# Fitting a nanobody to a TIGR01244 family phosphatase

The target is a TIGR01244 family phosphatase from Thiopseudomonas alkaliphila, possibly a single domain of the protein.

Target sequence: MDIKKISDSFSVVAQLQASDLEAVKAAGFKTLINNRPDAEDEGQPLNDDIAKKAAELDLVFYYLPVISGQVTDEAAAEFEKILAKVEAPVLAFCRSGNRCLCLWSLVNASQNKKPFAELQATAQQAGFDLTNLQARIEQRAGHA

Starting nanobody: EVQLVESGGGLVQAGGSLRLSCVASGILVSKQVIAWYRQPPGNERDWVATIARLVIYYADSVKGRFTVSRDNAKNTLYLQMNSLEPEDTATYYCWDEDYDIWGQGTLVTVSS

Structure prediction before any mutation:
């Protein structure tokens, strides 16, 4: 389990197993968000099994599935609503963490008016690349 | 080096069909999550479809008309486009999630 810190309040990680959630709780996370639709690959745990384990550990849990390649404005708006009402630190996961980071970046571009260069530097430090979102990020930050 | 190359675009009459190819090198299409996008002239790129290992998703605008498939022996992803409409005119791209790479695109023009 290789958790990638994005900010003091938000981290991303690749697909978790239900057994990983004990370590997630021990690391101090308060909220877990699953951005991966069920049934993408063999050996992928069901969302309901992860949700059940999260409930057993008193982790706040949200399921917001996002199709790879389709990080929509509607999904970003829903992600923003979740972030506004939950306790930090938040951990989000999908297949690799990429979808989670894209959602976070769109929210932060508009909400905090962060420029693309700042968000891209953060993403690259965590091993991701936001180049394909550049136009959308710039529009949201008011730099388009 | 990881590379995606689209081909198969061209001019087609409304109601016609085309099959696009996305040939991969440096990765195995059987193990990847790959998406098709299209960029209509003067517009932003639109998502068309995503193929993961166990599931395929389609945009509502193409559902029932477009089909994605793999040929693992040729390391190629296909987009079969049927019942084409002028609104389907665009440059079509494939995209690999893991490497975050795009092909060069292939132009489809649907005339009325």
């Amino acid at each position: 389990m290789d958790i990638k810190k994005i900010s003091d309040s938000f981290s991303v990680v690749a697909q978790l197993q239900a057994s990983d959630l004990e370590a997630v709780k021990a690391a101090g996370f308060k909220t877990l968000i699953n951005n991966r639709p069920d049934a993408e690959d063999e050996g992928q745990p069901l969302n309901d099994d992860i949700a059940k384990k999260a409930a057993e550990l008193d982790l706040v849990f949200y399921y917001l599935p996002v199709i790879s390649g389709q990080v929509t404005d509607e999904a970003a708006a829903e992600f923003e609503k979740i972030l506004a009402k939950v306790e930090a630190p938040v951990l989000a996961f999908c297949r690799s963490g990429n979808r989670c980071l894209c959602l976070w970046s769109l929210v932060n571009a508009s909400q905090n008016k962060k420029p693309f260069a700042e968000l891209q530097a953060t993403a690259q430090q965590a091993g991701f690349d936001l180049t394909n979102l550049q136009a959308r990020i710039e529009q949201r930050a008011g730099h388009a | 080096e990881v590379q995606l190359v689209e081909s198969g675009g061209g001019l087609v009459q409304a109601g016609g069909s085309l099959r696009l190819s996305c040939v991969a090198s440096g990765i195995l299409v059987s193990k990847q999550v790959i998406a098709w996008y299209r960029q209509p002239p003067g517009n932003e790129r639109d998502w068309v479809a995503t193929i993961a290992r166990l599931v395929i998703y389609y945009a509502d605008s193409v559902k029932g008309r477009f089909t994605v498939s793999r040929d693992n022996a040729k390391n190629t992803l296909y987009l079969q486009m049927n019942s084409l409409e002028p609104e389907d005119t665009a440059t079509y791209y494939c995209w690999d999630e893991d490497y975050d790479i795009w092909g060069q695109g292939t132009l489809v023009t649907v005339s009325s």

The site consists mostly of loops: an acidic stretch from R36 to E42, the segment I67 to Q70, R95, and G127 to D129. Nearby helices supply N98, R99 and N132. Numbering runs sequentially along each chain and follows no antibody convention.

All structures and binding effects here are computed, so they are presumably sensible estimates, but none has been measured. Each mutant is compared with the parent sequence, meaning the best design up to that point. Substitutions are always in the binder.

## CDR1 and CDR2 against the target's loops

Q: What does V33Y do in CDR1?

A: Predicted binding is much stronger. The binder's valine only packs against target R95. Tyrosine keeps that contact, adds packing on target E40, and hydrogen-bonds to target R36 and E40. Its length and polar tip probably let it reach charged groups that valine cannot engage. V33Y enters the parent sequence.

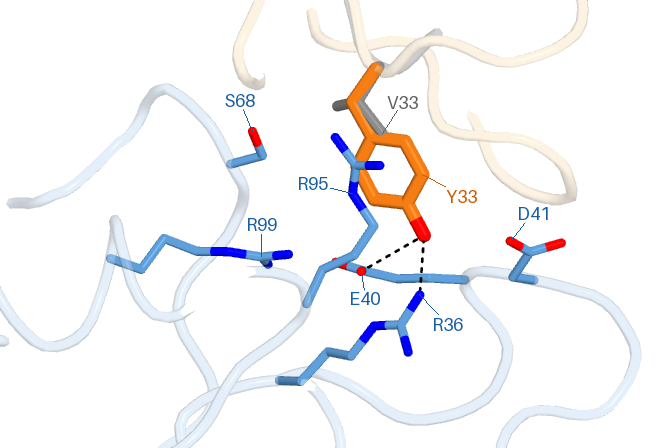
V33Y is shown near target R36, E40 and R95, with the old side chain gray, the new one orange and target residues blue. Throughout, dashed lines are the polar contacts of just the one model drawn; the text counts only contacts that most of the models share.

Q: How does T50Y fare in CDR2?

A: The predicted effect is strongly negative. Threonine lies against target S68 and hydrogen-bonds to its backbone. Tyrosine touches target I67 and S68 but loses that bond. Binder Y33 also trades its bonds to target R36 and E40 for one to D41, suggesting that the bulky ring disturbs the neighboring fit. T50 stays.

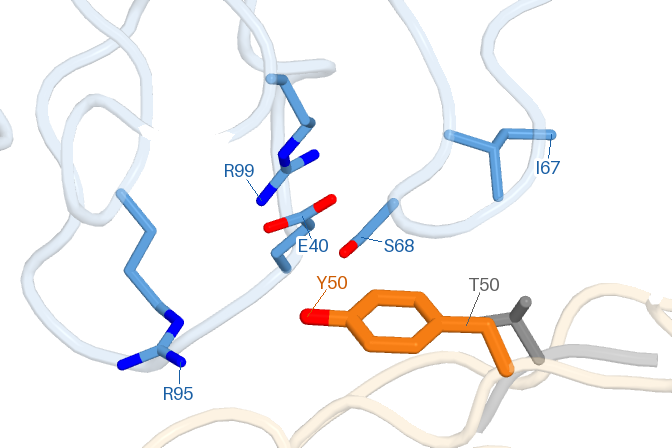
T50Y is shown beside target I67 and S68.

Q: What happens with Y33H+L54N?

A: Predicted binding is far weaker. Binder H33 hydrogen-bonds to target D41 but no longer to R36 or E40. In CDR2, N54 keeps leucine's backbone bond to target E40 and its packing along E40 to E42, and adds a bond to the D41 backbone. The new bonds apparently cannot make up for what is lost, though either substitution could be responsible. Neither is kept.

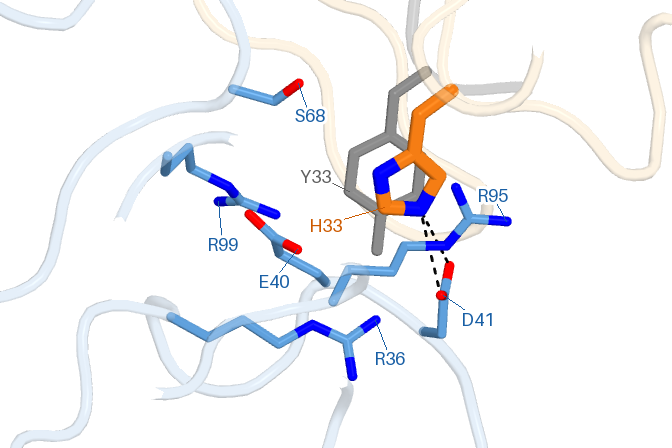
Y33H is shown among target R36, E40, D41 and R95.

Q: How does Y33F+L54K compare?

A: It is predicted to bind much more weakly and is discarded. Binder F33 still rests on target E40 and R95 but has no hydroxyl for hydrogen bonding. K54 reproduces leucine's contacts and forms no salt bridge, despite the acids beside it. Farther away, binder D100 and W102 lose their bonds to target N132.

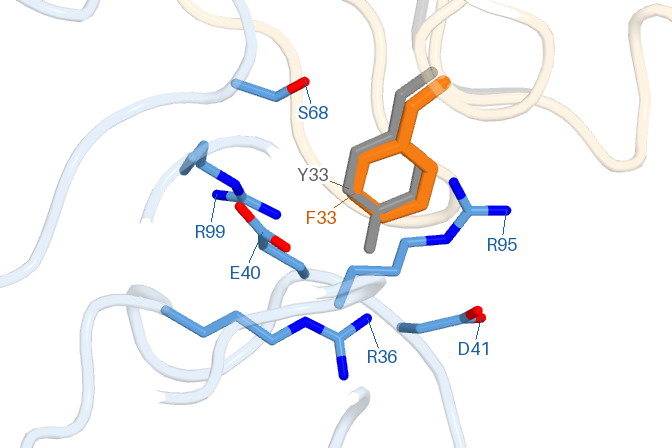
Y33F is shown near target R36, E40 and R95.

Q: What follows from A52Y+R53Y in CDR2?

A: The predicted effect is sharply negative, and the mutant has no reliable placement. In the parent sequence, binder A52 sits against target E40, while R53 forms a backbone bond with E40 and a salt bridge with D41. Two aromatic rings may crowd this close approach. Both original residues stay.

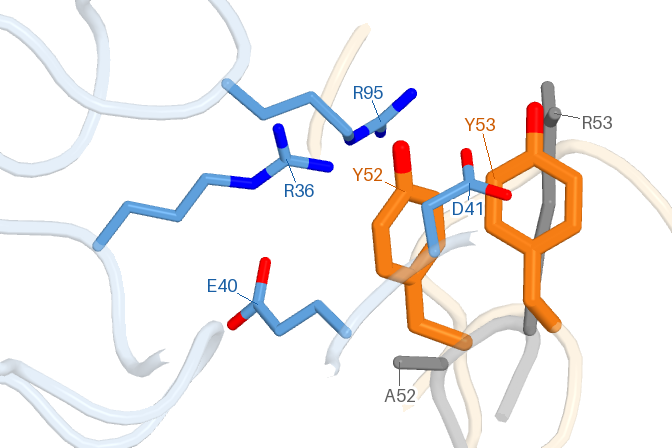
A52Y+R53Y is laid onto the earlier design's pose, near target E40 and D41.

Q: What is the result of Y33T+T50Y?

A: Predicted binding is much weaker, with the binder's position uncertain. Threonine is probably too short to reproduce binder Y33's bonds to target R36 and E40, and T50Y is already costly by itself. The parent sequence is unchanged.

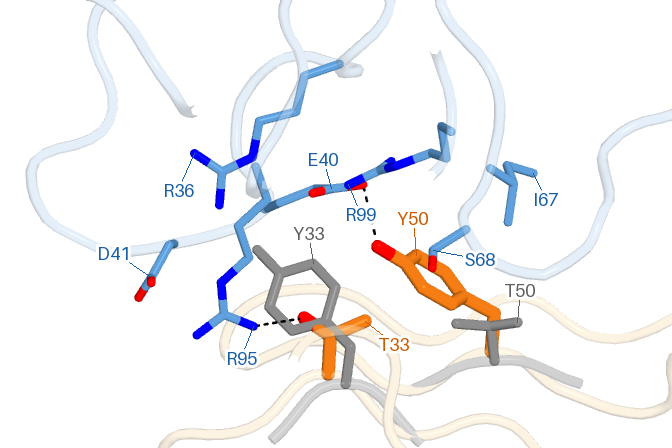
Y33T+T50Y is shown with target R36, E40, I67 and S68.

## Around target R95 and the acidic loop

Q: How does Y57G+E97N turn out?

A: The predicted effect is large and negative, and no dependable pose emerges. Binder Y57 in CDR2 covers target I67, and E97 in CDR3 hydrogen-bonds to target S68 while forming salt bridges with R95 and R99. The mutant removes both a hydrophobic surface and a complementary charge, so either could explain the loss. It is dropped.

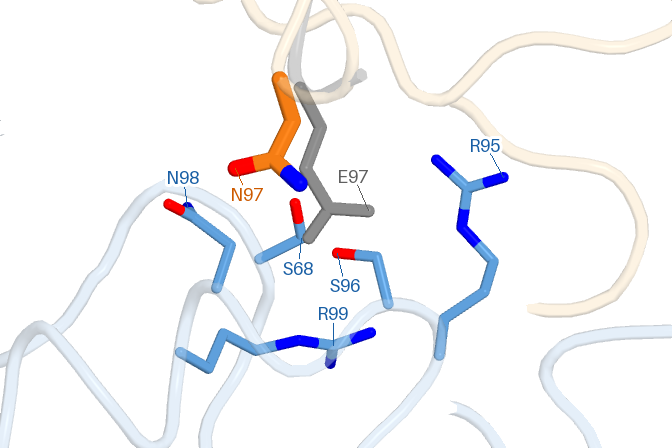
E97N is laid onto the earlier design's pose, near target S68, R95 and R99.

Q: What does Y33H+D98S do?

A: Predicted binding is weaker, so the pair is rejected. Binder H33 again bonds to target D41 in place of R36 and E40. In CDR3, S98 reduces aspartate's salt bridge with target R95 to a hydrogen bond, and binder R53 loses its salt bridge with target D41. The decline is milder than with Y33H+L54N, hinting that D98S is easier to accommodate than L54N.

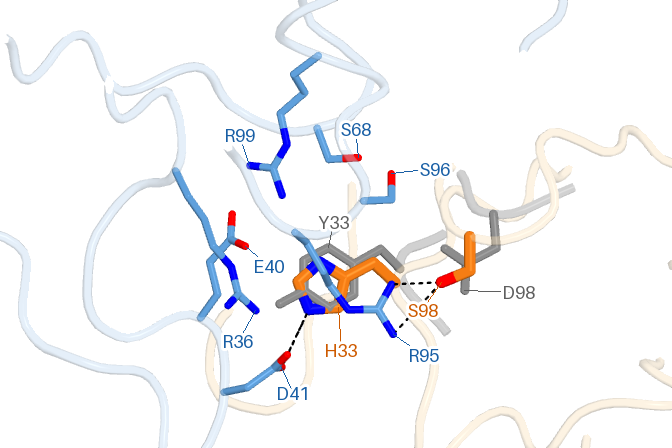
Y33H+D98S is shown around target R36, E40, D41 and R95.

Q: What comes of T50S+L54W?

A: This mutant has far weaker predicted binding and is not retained. Binder S50 preserves the bond to the target S68 backbone but loses threonine's packing there. W54 keeps the backbone bond to target E40, yet packs only on D41 and E42. Each position gives up some close fit, although these modest changes do not fully explain so large a decline.

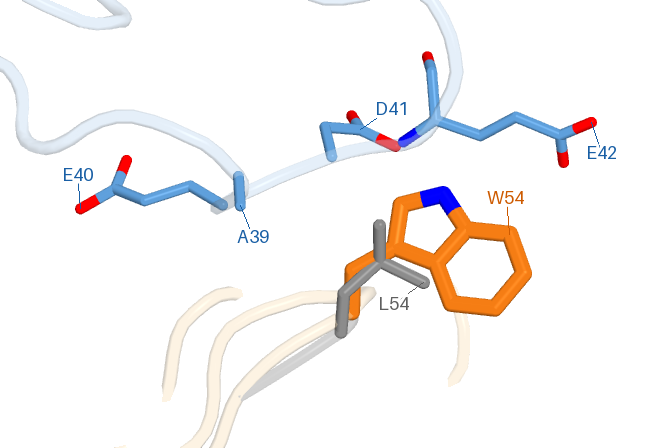
L54W is shown along target A39, E40, D41 and E42.

Q: How does Y33F+A52R fare?

A: The predicted effect is heavily negative, and the complex cannot be modelled with confidence. Binder position 33 loses the hydroxyl that bonds to target R36 and E40. Arginine at 52 complements target E40 in charge, but may not fit where alanine packs. The parent sequence stands.

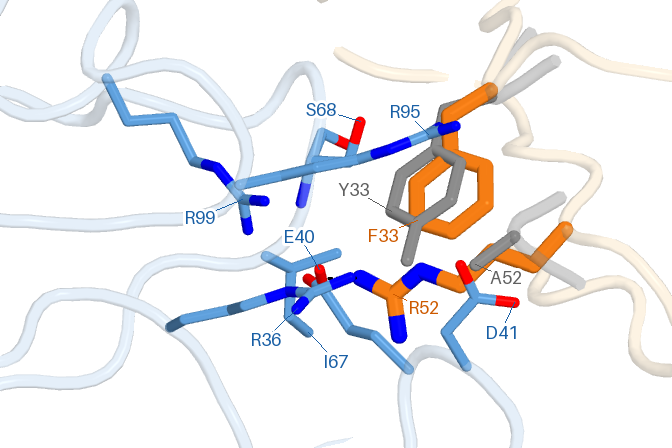
Y33F+A52R is shown near target R36, E40 and R95.

## The acidic loop and the D129 region

Q: What happens with R53Q+D100N?

A: Predicted binding is stronger. Binder Q53 gives up the salt bridge with target D41 but keeps the packing and the E40 backbone bond, and adds a bond to the E42 backbone. In CDR3, binder D100 sits near the like charge of target D129. Neutral N100 hydrogen-bonds to that residue's side chain and backbone while retaining the bond to target N132. Binder Y33 also gains contact with target D41. Relief of repulsion is a plausible contributor, but the two effects cannot be separated. Both substitutions join the parent sequence.

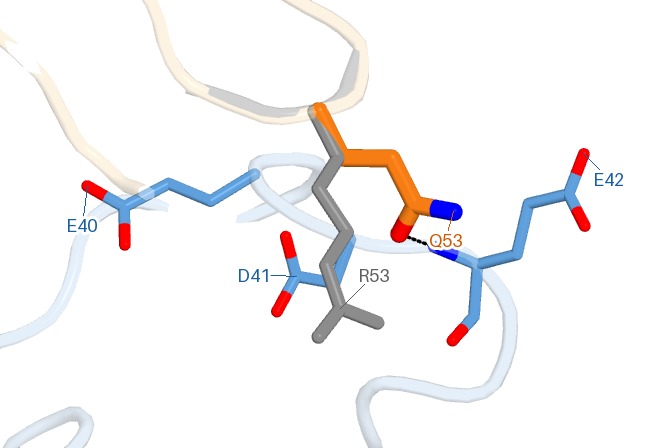
R53Q is shown beside target E40, D41 and E42.

Q: What does Y33F do on its own?

A: The predicted effect is negative. Phenylalanine keeps the packing on target E40, D41 and R95 but loses the hydrogen bonds to R36, E40 and D41. Since the two side chains differ only by a hydroxyl, that group appears to matter beyond the ring's bulk. Y33 stays.

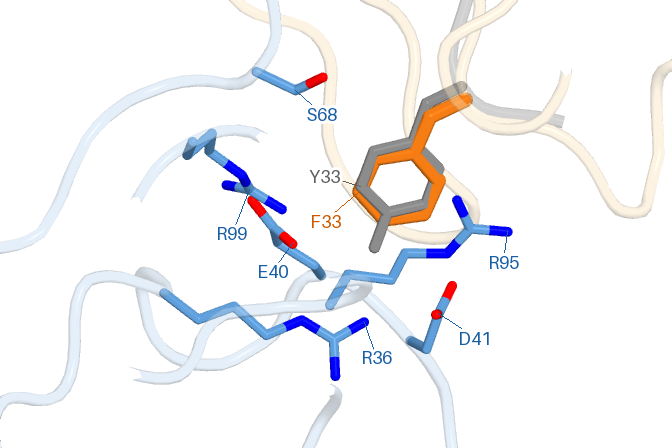
Y33F is shown among target R36, E40, D41 and R95.

Q: How does A52K+E97D compare?

A: Predicted binding becomes much weaker, and the pose is unreliable. Lysine puts another large side chain where binder A52 meets target E40. Aspartate keeps the charge of binder E97 but is one carbon shorter, and may not span target S68, R95 and R99. Either could be the cause, and neither is adopted.

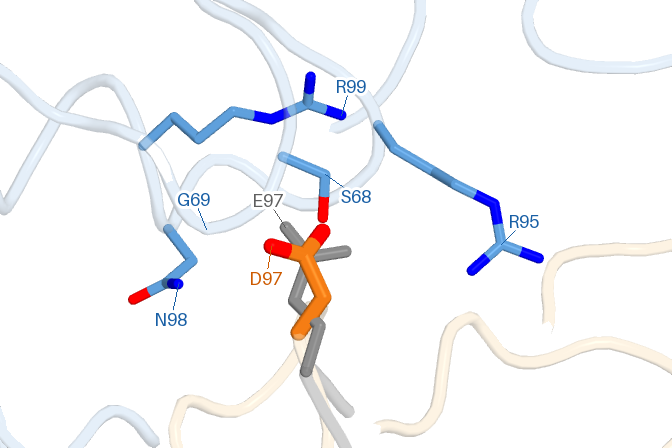
E97D is shown near target S68, R95 and R99.

Q: What is the result of V55A+N100Y?

A: The predicted effect is positive. Binder Y100 gives up asparagine's bonds to target D129 and N132, but packs across target N98, F128 and D129 and hydrogen-bonds to N98. In CDR2, A55 only grazes target A39 and E40, whereas valine packs on E40. Neighboring binder Q53 gains a backbone bond to target D41. The ring's broader contact may explain the gain, though a better-seated CDR2 could too. Both substitutions are carried forward.

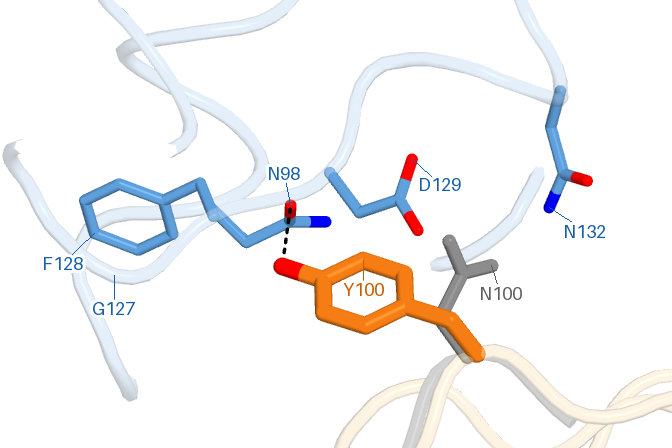
N100Y is shown against target N98, F128 and D129.

## Target I67, S68 and their neighbors

Q: What does T50F+D98G do?

A: Predicted binding is far weaker. Binder F50 touches target S68 but, like tyrosine there, lacks the bond to its backbone. G98 loses the salt bridge with target R95 and makes no lasting contact. Binder E97 also loses its salt bridge with target R99, and binder Y37 and W95 stop packing on target G69. The disruption seems to spread beyond the substituted positions, and the mutant is set aside.

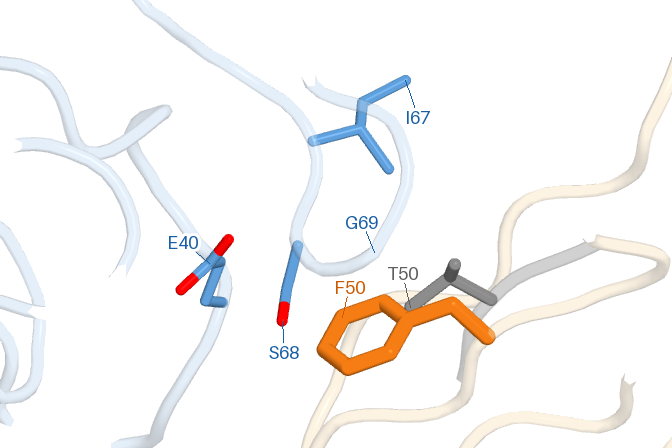
T50F is shown beside target I67, S68 and G69.

Q: How does Y57R+D98R turn out?

A: Its predicted effect is strongly negative. Binder R57 still touches target I67, though a charged, flexible chain probably covers it less well than a ring. Binder R98 replaces the acidic partner of target R95 with a like charge and holds no steady contact. Neither substitution is kept.

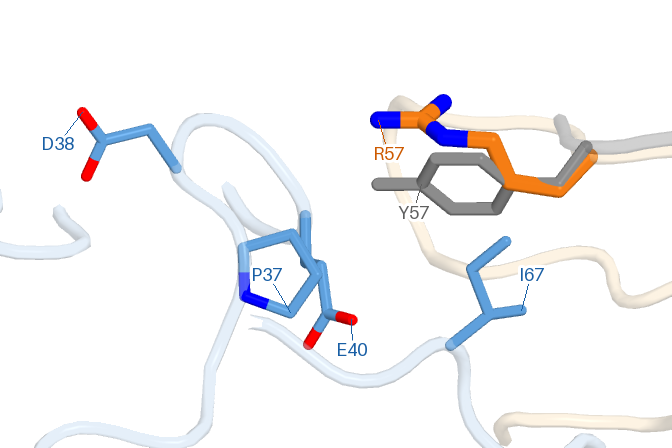
Y57R is shown near target P37, D38, E40 and I67.

Q: What happens with Y33F+Y57R?

A: The mutant is predicted to bind much more weakly and is rejected. Binder F33 again lacks the bonds to target R36, E40 and D41, while R57 stays against target I67. Binder Q53 loses its backbone bond to target D41. The decline exceeds that of Y33F alone, suggesting an added cost from Y57R, although the parent sequences differ.

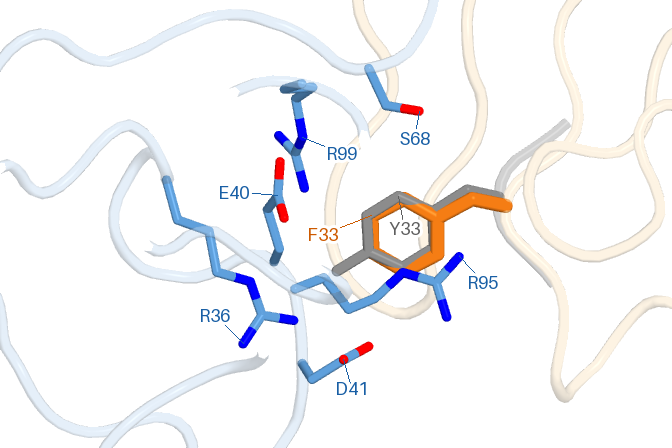
Y33F is shown with target R36, E40, D41 and R95.

## The whole interface

The best design is V33Y+R53Q+V55A+D100Y relative to the start. Its predicted binding is much stronger than the starting nanobody's, and its interface is modelled with confidence.

Final sequence: EVQLVESGGGLVQAGGSLRLSCVASGILVSKQYIAWYRQPPGNERDWVATIAQLAIYYADSVKGRFTVSRDNAKNTLYLQMNSLEPEDTATYYCWDEDYYIWGQGTLVTVSS

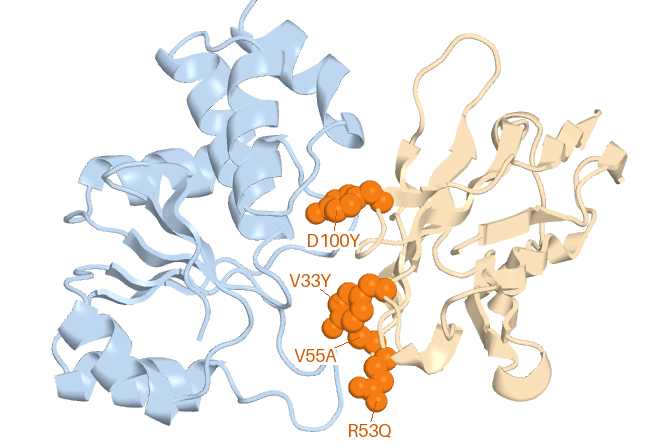
The final complex shows the target in pale blue and the binder in pale orange, with side chains that differ from the start as orange spheres.

The predictions favor tyrosine at binder position 33 most clearly, with its ring on target E40, D41 and R95 and its hydroxyl bonding into the acidic loop. At binder 50 they favor threonine, which both packs on target S68 and bonds to its backbone.

The other preferences come from combined substitutions and are less certain. Along target E40 to E42, the favored CDR2 has a small A52, a neutral polar Q53, a hydrophobic L54 and a small A55. Aromatic binder Y57 covers target I67. Binder E97 and D98 provide acids for target R95, with E97 also reaching R99. Near target D129, the predictions favor an uncharged residue at binder 100, with tyrosine in the best design. Binder Y37, W47, W95 and W102 complete the interface against target I67, G69, Q70 and N132, but their alternatives are untested.

The predictions argue against replacing binder Y33, putting bulk at 50 or 52, and shortening or removing the acids at 97 and 98. Adding positive charge to CDR2 does not help in any mutant tried, even beside the acidic loop, which seems to reward close fit and well-placed hydrogen bonds more than opposite charge.